Researcher: The target is a bacterial DUF5615 domain-containing protein: MKLLLDTCVWGGTRTPLVAAGYDVVWAGDWEADPGDEQILAMAYSESRILVTLDKDFGELAIVRGFPHCGIVRLVNLSSRQQASICLAVLKRYGEELQAGAIVTTELNRVRIRPAEEEPFN

The starting nanobody, numbered sequentially along its chain, is: QVQLQESGGGLVQAGESLRLSCAASGGTSSISIMGWFRQAPGKEREFVASISVSRGRAYAMDFVKGRFTISRDNSKNTLYLQMNSLKPEDTAVYYCAAWVLLRVGTSSTYKSYWGQGTQVTVSS

Backbone model:
Amino acid sequence: MKLLLDTCVWGGTRTPLVAAGYDVVWAGDWEADPGDEQILAMAYSESRILVTLDKDFGELAIVRGFPHCGIVRLVNLSSRQQASICLAVLKRYGEELQAGAIVTTELNRVRIRPAEEEPFN
Amino acid sequence: QVQLQESGGGLVQAGESLRLSCAASGGTSSISIMGWFRQAPGKEREFVASISVSRGRAYAMDFVKGRFTISRDNSKNTLYLQMNSLKPEDTAVYYCAAWVLLRVGTSSTYKSYWGQGTQVTVSS
């Protein structure tokens, strides 16, 4: 399972994800600051689940109809919580995410928007 | 070192078409993604479209969707942008870009390469 971690995700989140066998790319390592649209386009092009803290990716996917290969949004989590909660979400909802679901998670709450069945217009 | 050279720009009337080309050379087997950007005078460079080299999966931004088509000829290492129904607001320098996936320790990163740009001018 392939992941792209957004710039704002704590870089240490890579360690437990790589140890669990995920293919991880972190945008925080990139030479230039990519815009959200470029990050999402690159995640889609390479079949990566996008992990982010930012609600703007939900707007791109839901309102503007940008294609994607699944999104995990981490909300109100400390740096270390981002790692542990992200890993738990991927283990439990990996199939839904690979089908294009959007999972928003806080410490005590998970919301899932299933993949759309209709092509976007 | 990946080297990119754009061509096919020019002056056209609104409603006409252009096809941009981007020839890639040097280290081209390592390219993961290619794409097009544009920059109008006085504006920031903006993303237009991208395509995965291995998967052929393409995406174009909503402001050009249905008018612009990105494609690639693998045998020639050449990226294309077919631009139809051109409008004056499409006037810009168009840049080709390529991304190479590099392993860095236990994770990966992308290194970007850019062409010099080709001018597209759409007159009303």
């Amino acid at each position: 399972m392939k992941l792209l971690l957004d710039t704002c995700v704590w870089g240490g989140t890579r360690t437990p994800l790589v140890a669990a066998g995920y293919d991880v790319v972190w945008a925080g390592d990139w030479e230039a600051d990519p815009g959200d649209e470029q990050i999402l386009a690159m995640a889609y092009s390479e079949s990566r689940i996008l992990v982010t803290l930012d609600k703007d990716f939900g707007e791109l996917a839901i309102v503007r109809g940008f294609p994607h290969c699944g999104i995990v949004r981490l909300v109100n989590l400390s740096s270390r919580q981002q790692a542990s909660i992200c890993l738990a979400v991927l283990k439990r909802y990996g199939e839904e995410l690979q089908a294009g679901a959007i999972v928003t998670t806080e410490l005590n709450r998970v919301r899932i928007r299933p993949a759309e069945e209709e092509p976007f217009n | 070192q990946v080297q990119l050279q754009e061509s096919g720009g020019g002056l056209v009337q609104a409603g006409e078409s252009l096809r941009l080309s981007c020839a890639a050379s040097g280290g081209t087997s390592s390219i993961s993604i290619m794409g097009w950007f544009r920059q109008a005078p006085g504006k920031e460079r903006e993303f237009v479209a991208s395509i995965s080299v291995s998967r052929g999966r393409a995406y174009a931004m909503d402001f050009v969707k249905g008018r612009f088509t990105i494609s690639r000829d693998n045998s020639k290492n050449t990226l294309y942008l077919q631009m139809n129904s051109l409008k004056p607001e499409d006037t810009a320098v168009y840049y080709c870009a390529a991304w190479v996936l590099l392993r860095v320790g236990t994770s990966s990163t992308y290194k970007s390469y850019w062409g010099q740009g080709t001018q597209v001018t759409v007159s009303s």

Modeller: All structures and binding effects here are predictions from computed models, not measurements.

Researcher: With I to V at position 33 and S to P at position 112, is the binder predicted to hold the target more firmly?

Modeller: No, about as firmly as before. In CDR1, the shorter valine still rests against target M42 and E46, while CDR3 position 112 only grazes target E31 either way. Binder Y110 gains a hydrogen bond to E46, but the starting design remains our template.

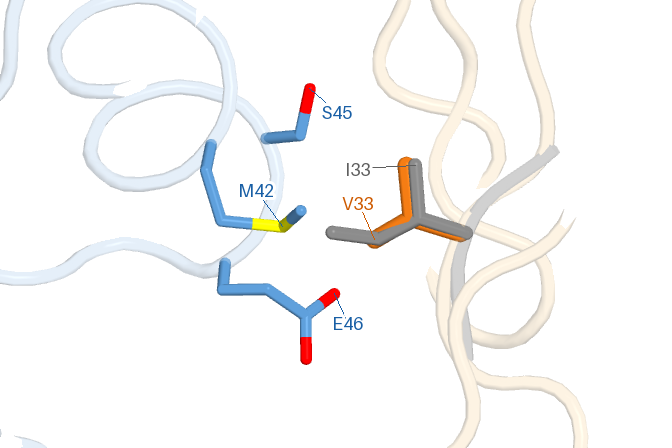
I to V at position 33 beside target M42, S45 and E46, with the old side chain gray, the new one orange and target residues blue. In every panel, a dashed line is a polar contact in that particular model; the description keeps to bonds found in a majority of the models.

Researcher: Is R to L at position 57 better, worse or the same for predicted binding?

Modeller: Far worse, with no reliable binding arrangement. In CDR2, R57 lies against target Y44 and S45 and hydrogen-bonds to S47 and the Y44 backbone. Leucine's side chain cannot make those bonds, which probably explains the loss.

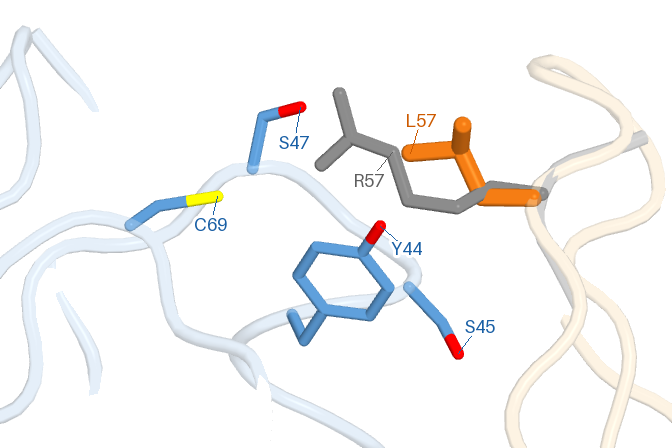
R to L at position 57, overlaid on the template's pose, near target Y44, S45 and S47.

Researcher: Does I to R at position 33, together with Y to I at position 59, favour binding?

Modeller: It strongly disfavours predicted binding. The template's I33 contacts target M42 and E46, and its Y59, in CDR2, covers target A41, F66 and P67. The mutant has no trustworthy placement, and I cannot say which substitution is responsible.

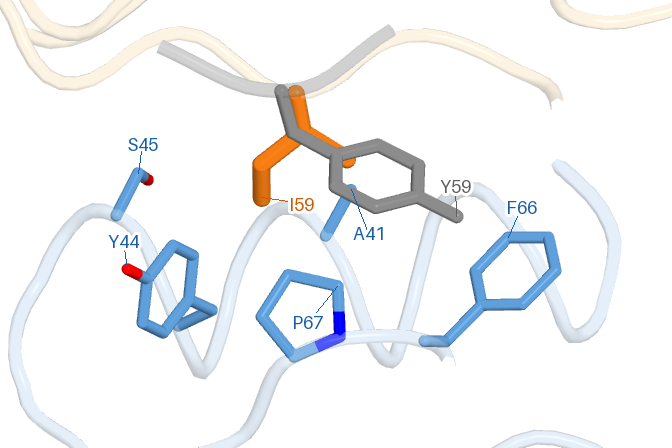
Y to I at position 59, near target A41, F66 and P67.

Researcher: What happens with R to K at position 57 and T to G at position 106?

Modeller: Predicted binding deteriorates. Lysine keeps the charge and the contact with target Y44, but loses arginine's hydrogen bonds and its contact with S45. Binder W99 picks up target Q38, and CDR3 position 106 merely brushes target V18 either way. I suspect the lysine, though the pairing leaves that unproven.

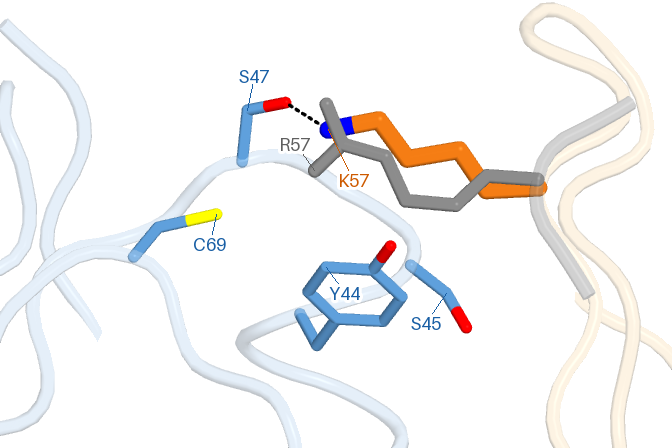
R to K at position 57, near target Y44, S45 and S47.

Researcher: Would a mutant with R to Y at position 57 lose grip?

Modeller: Yes, its predicted grip loosens greatly, and no convincing pose emerges. Tyrosine can hydrogen-bond, but its stiff ring probably cannot reproduce the way arginine's flexible chain and branched tip engage target Y44 and S47. We keep R57.

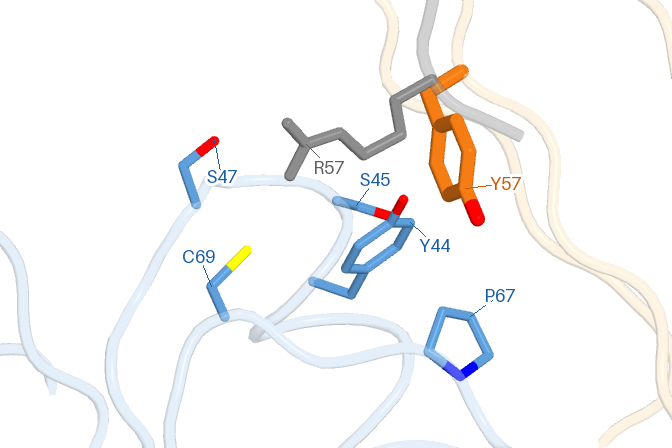
R to Y at position 57, near target Y44, S45 and S47.

Researcher: Can Y to T at position 59 be regarded as beneficial?

Modeller: Yes, the predicted benefit is large, and this becomes the template. Threonine keeps target A41 and F66 but gives up P67, and binder S52 loses its hydrogen bond to target E46. Those losses don't explain the gain; perhaps a compact residue lets the surfaces settle together more easily.

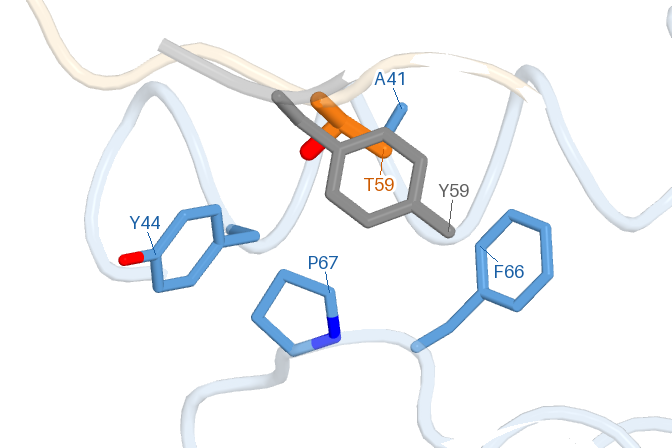
Y to T at position 59, near target A41, F66 and P67.

Researcher: With T to R at position 59, would the binder hold on more firmly?

Modeller: No, far less firmly in the prediction, which finds no dependable fit. Threonine sits against nonpolar target A41 and F66. A long, charged side chain plausibly suits that patch poorly, especially with the target's own R64 nearby.

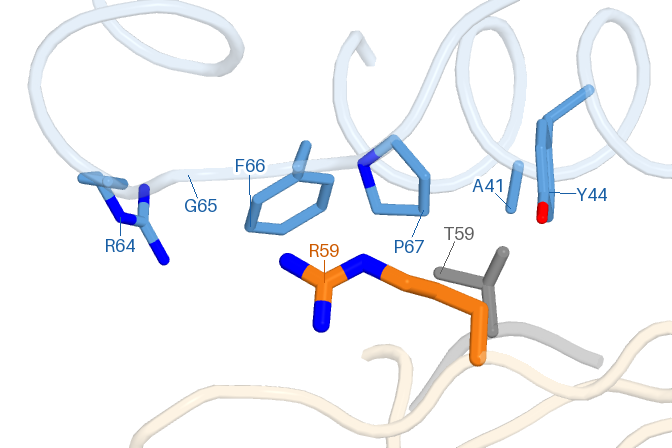
T to R at position 59, near target A41, R64 and F66.

Researcher: How does Y to W at position 110 compare with the template?

Modeller: It is predicted to be far worse. In CDR3, Y110 nestles against hydrophobic target V25, W30 and M42. Tryptophan is aromatic too, yet yields no credible pose, so its larger ring system may not fit.

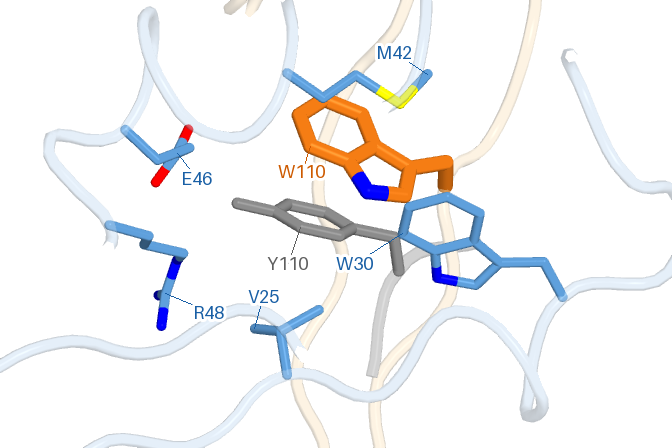
Y to W at position 110, near target V25, W30 and M42.

Researcher: Does S to A at position 32, with S to Y at position 107, favour or disfavour binding?

Modeller: It favours binding in the model, and both substitutions enter the template. In CDR3, S107 hardly reaches target V18, whereas tyrosine lies against R14 and V18 and hydrogen-bonds to T15. CDR1 position 32 still just skims target E46. Binder I33 adds contact with target S45, binder Y110 hydrogen-bonds to target R48, and binder S52 loses its bond to the S45 backbone. The tyrosine looks influential, but this pair cannot establish that.

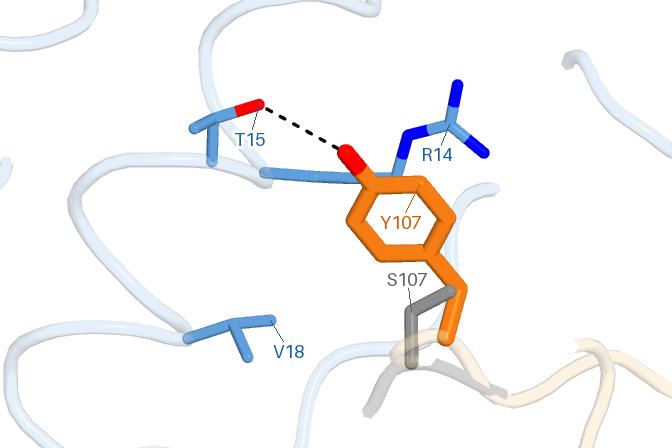
S to Y at position 107, near target R14, T15 and V18.

Researcher: What happens when the binder carries Y to I at position 110?

Modeller: Predicted binding deteriorates, and the pose shifts. Isoleucine keeps target W30 and M42 and reaches P34, but loses V25 and tyrosine's hydrogen bonds to E46 and R48. Binder I33 slides from target S45 and E46 to A41, and binder A32 meets target M42 and S45. Hydrophobicity alone seems insufficient at position 110.

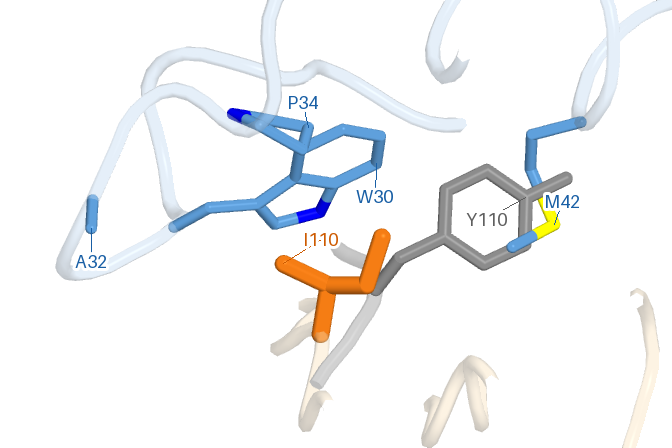
Y to I at position 110, with the old binder overlaid on the new pose, near target W30, P34 and M42.

Researcher: Would S to G at position 52 loosen the grip?

Modeller: No, the grip is expected to tighten, so glycine joins the template. In CDR2, serine presses on target S45, which glycine scarcely meets. Binder Y110 now also rests against target E46, while binder R57 loses its bond to the target's Y44 backbone. Removing the side chain may relieve crowding beside that helix.

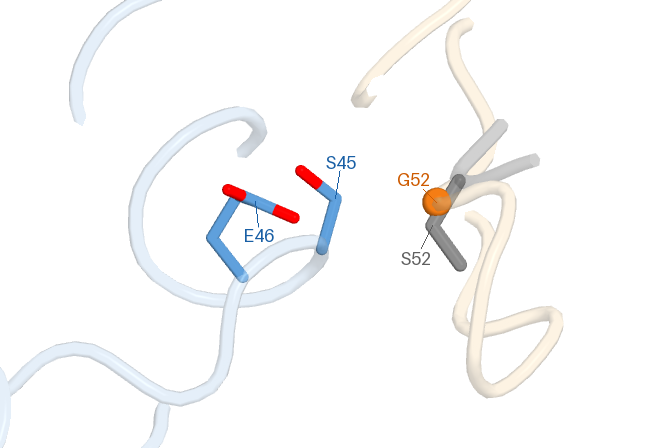
S to G at position 52, near target S45 and E46.

Researcher: Is Y to D at position 110 beneficial for engaging the target?

Modeller: No, it is predicted to be highly detrimental, leaving no reliable pose. Aspartate removes the ring that covers target V25, W30 and M42, and would probably put a negative charge near target E46, with which tyrosine hydrogen-bonds.

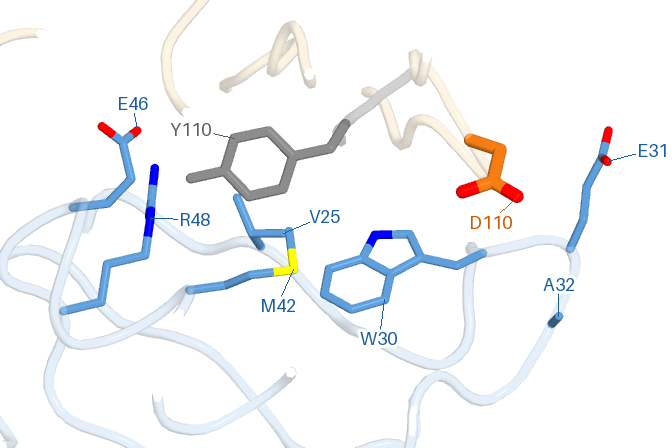
Y to D at position 110, overlaid on the template's pose, near target V25, W30, M42 and E46.

Researcher: With Y to V at position 110, would the hold be firmer?

Modeller: No, the modelled hold is much weaker. Valine retains target W30 and M42 but loses V25, E46 and R48. Target Q38 also trades contact with binder F47 for binder W99. Tyrosine's advantage seems to be a ring of suitable size carrying a hydroxyl that reaches polar partners.

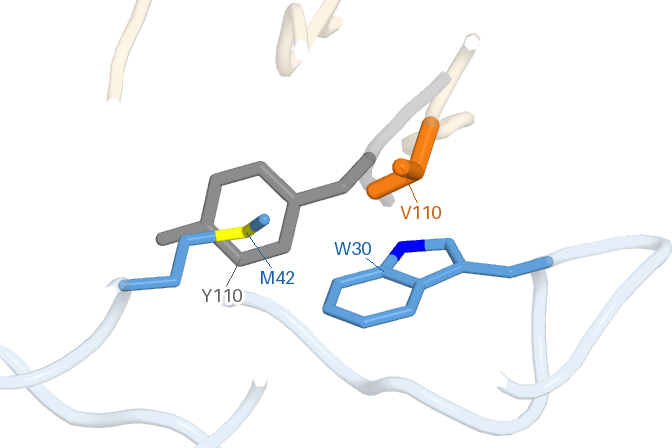
Y to V at position 110, with the old binder overlaid on the new pose, near target W30 and M42.

Researcher: Is I to R at position 51 better, worse or the same?

Modeller: About the same by prediction, so the template stands. Either residue at this CDR2 position has only marginal contact with target S45. A new hydrogen bond from binder T109 to target D29 brings no evident gain.

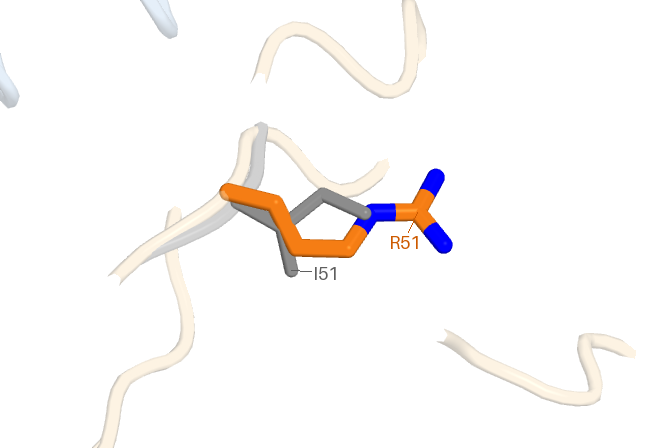
I to R at position 51, with no target residue close enough to draw.

Researcher: Does T to G at position 106, with Y to S at position 107, favour binding or disfavour it?

Modeller: Neither, according to the model, and the template is unchanged. Position 106 stays on the fringe of target V18, while serine gives up tyrosine's packing on target R14 and V18 and its bond to T15. So Y107 appears dispensable, unless the glycine compensates, which cautions against crediting it alone for the earlier gain.

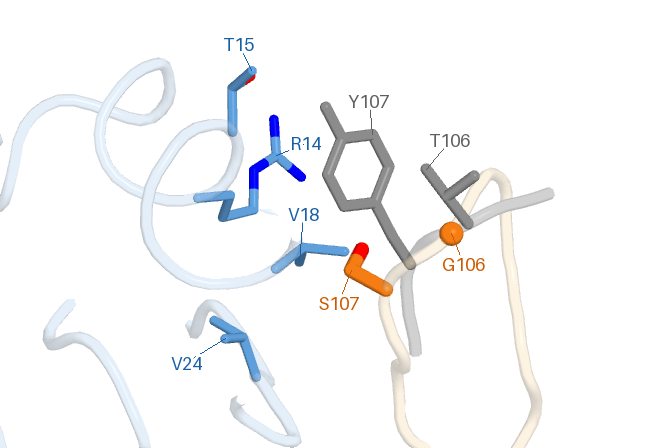
T to G at position 106 and Y to S at position 107, near target R14, T15, V18 and V24.

Researcher: What happens with G to D at position 52?

Modeller: Predicted binding deteriorates sharply, with no convincing placement. Glycine leaves room beside target S45. Aspartate adds bulk there and a negative charge not far from target E46, and either could be the obstacle.

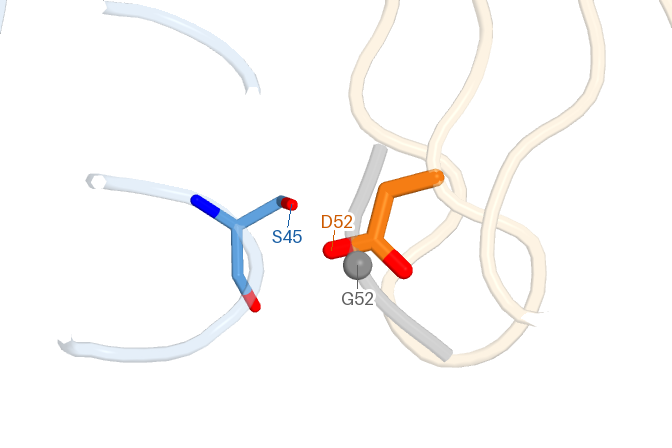
G to D at position 52, near target S45.

Researcher: Which design comes out best overall?

Modeller: The one carrying S to A at position 32, S to G at 52, Y to T at 59 and S to Y at 107. It is predicted to bind far better than the start, with a confidently modelled interface.

Its sequence is: QVQLQESGGGLVQAGESLRLSCAASGGTSSIAIMGWFRQAPGKEREFVASIGVSRGRATAMDFVKGRFTISRDNSKNTLYLQMNSLKPEDTAVYYCAAWVLLRVGTYSTYKSYWGQGTQVTVSS

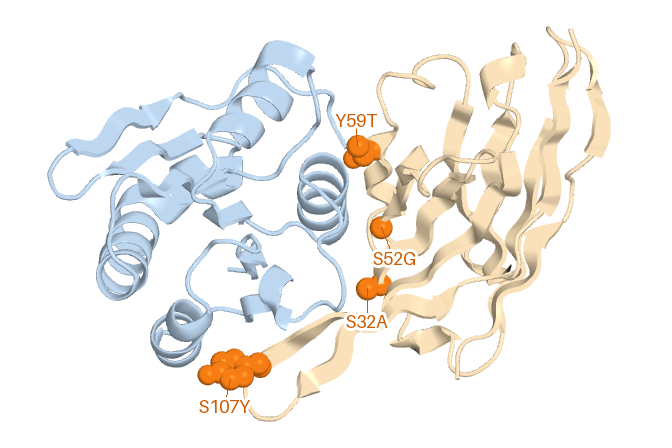
The whole final complex, with the target pale blue, the binder pale orange and side chains that differ from the start as orange spheres.

Researcher: What does this target want from a binder?

Modeller: The predictions favour a surface fitted around the target helix running from E37 to E46. Binder I33, F37, F47, M61 and W99 supply hydrophobic contact along it, and binder D62 forms a salt bridge with target R64, though of these only position 33 is varied here.

The clearest preferences are tyrosine at binder position 110, covering target V25, W30 and M42 while bonding to E46 and R48, and arginine at 57, engaging target Y44 and S47. Small residues are favoured in CDR2: threonine at 59 against target A41 and F66, and glycine at 52 beside target S45. Positions 51, 106, 107 and 112 appear more forgiving.

The predictions argue against replacing Y110 or R57, even with similar residues, and against arginine at 59 or aspartate at 52. Fit seems to matter more than simply adding contacts.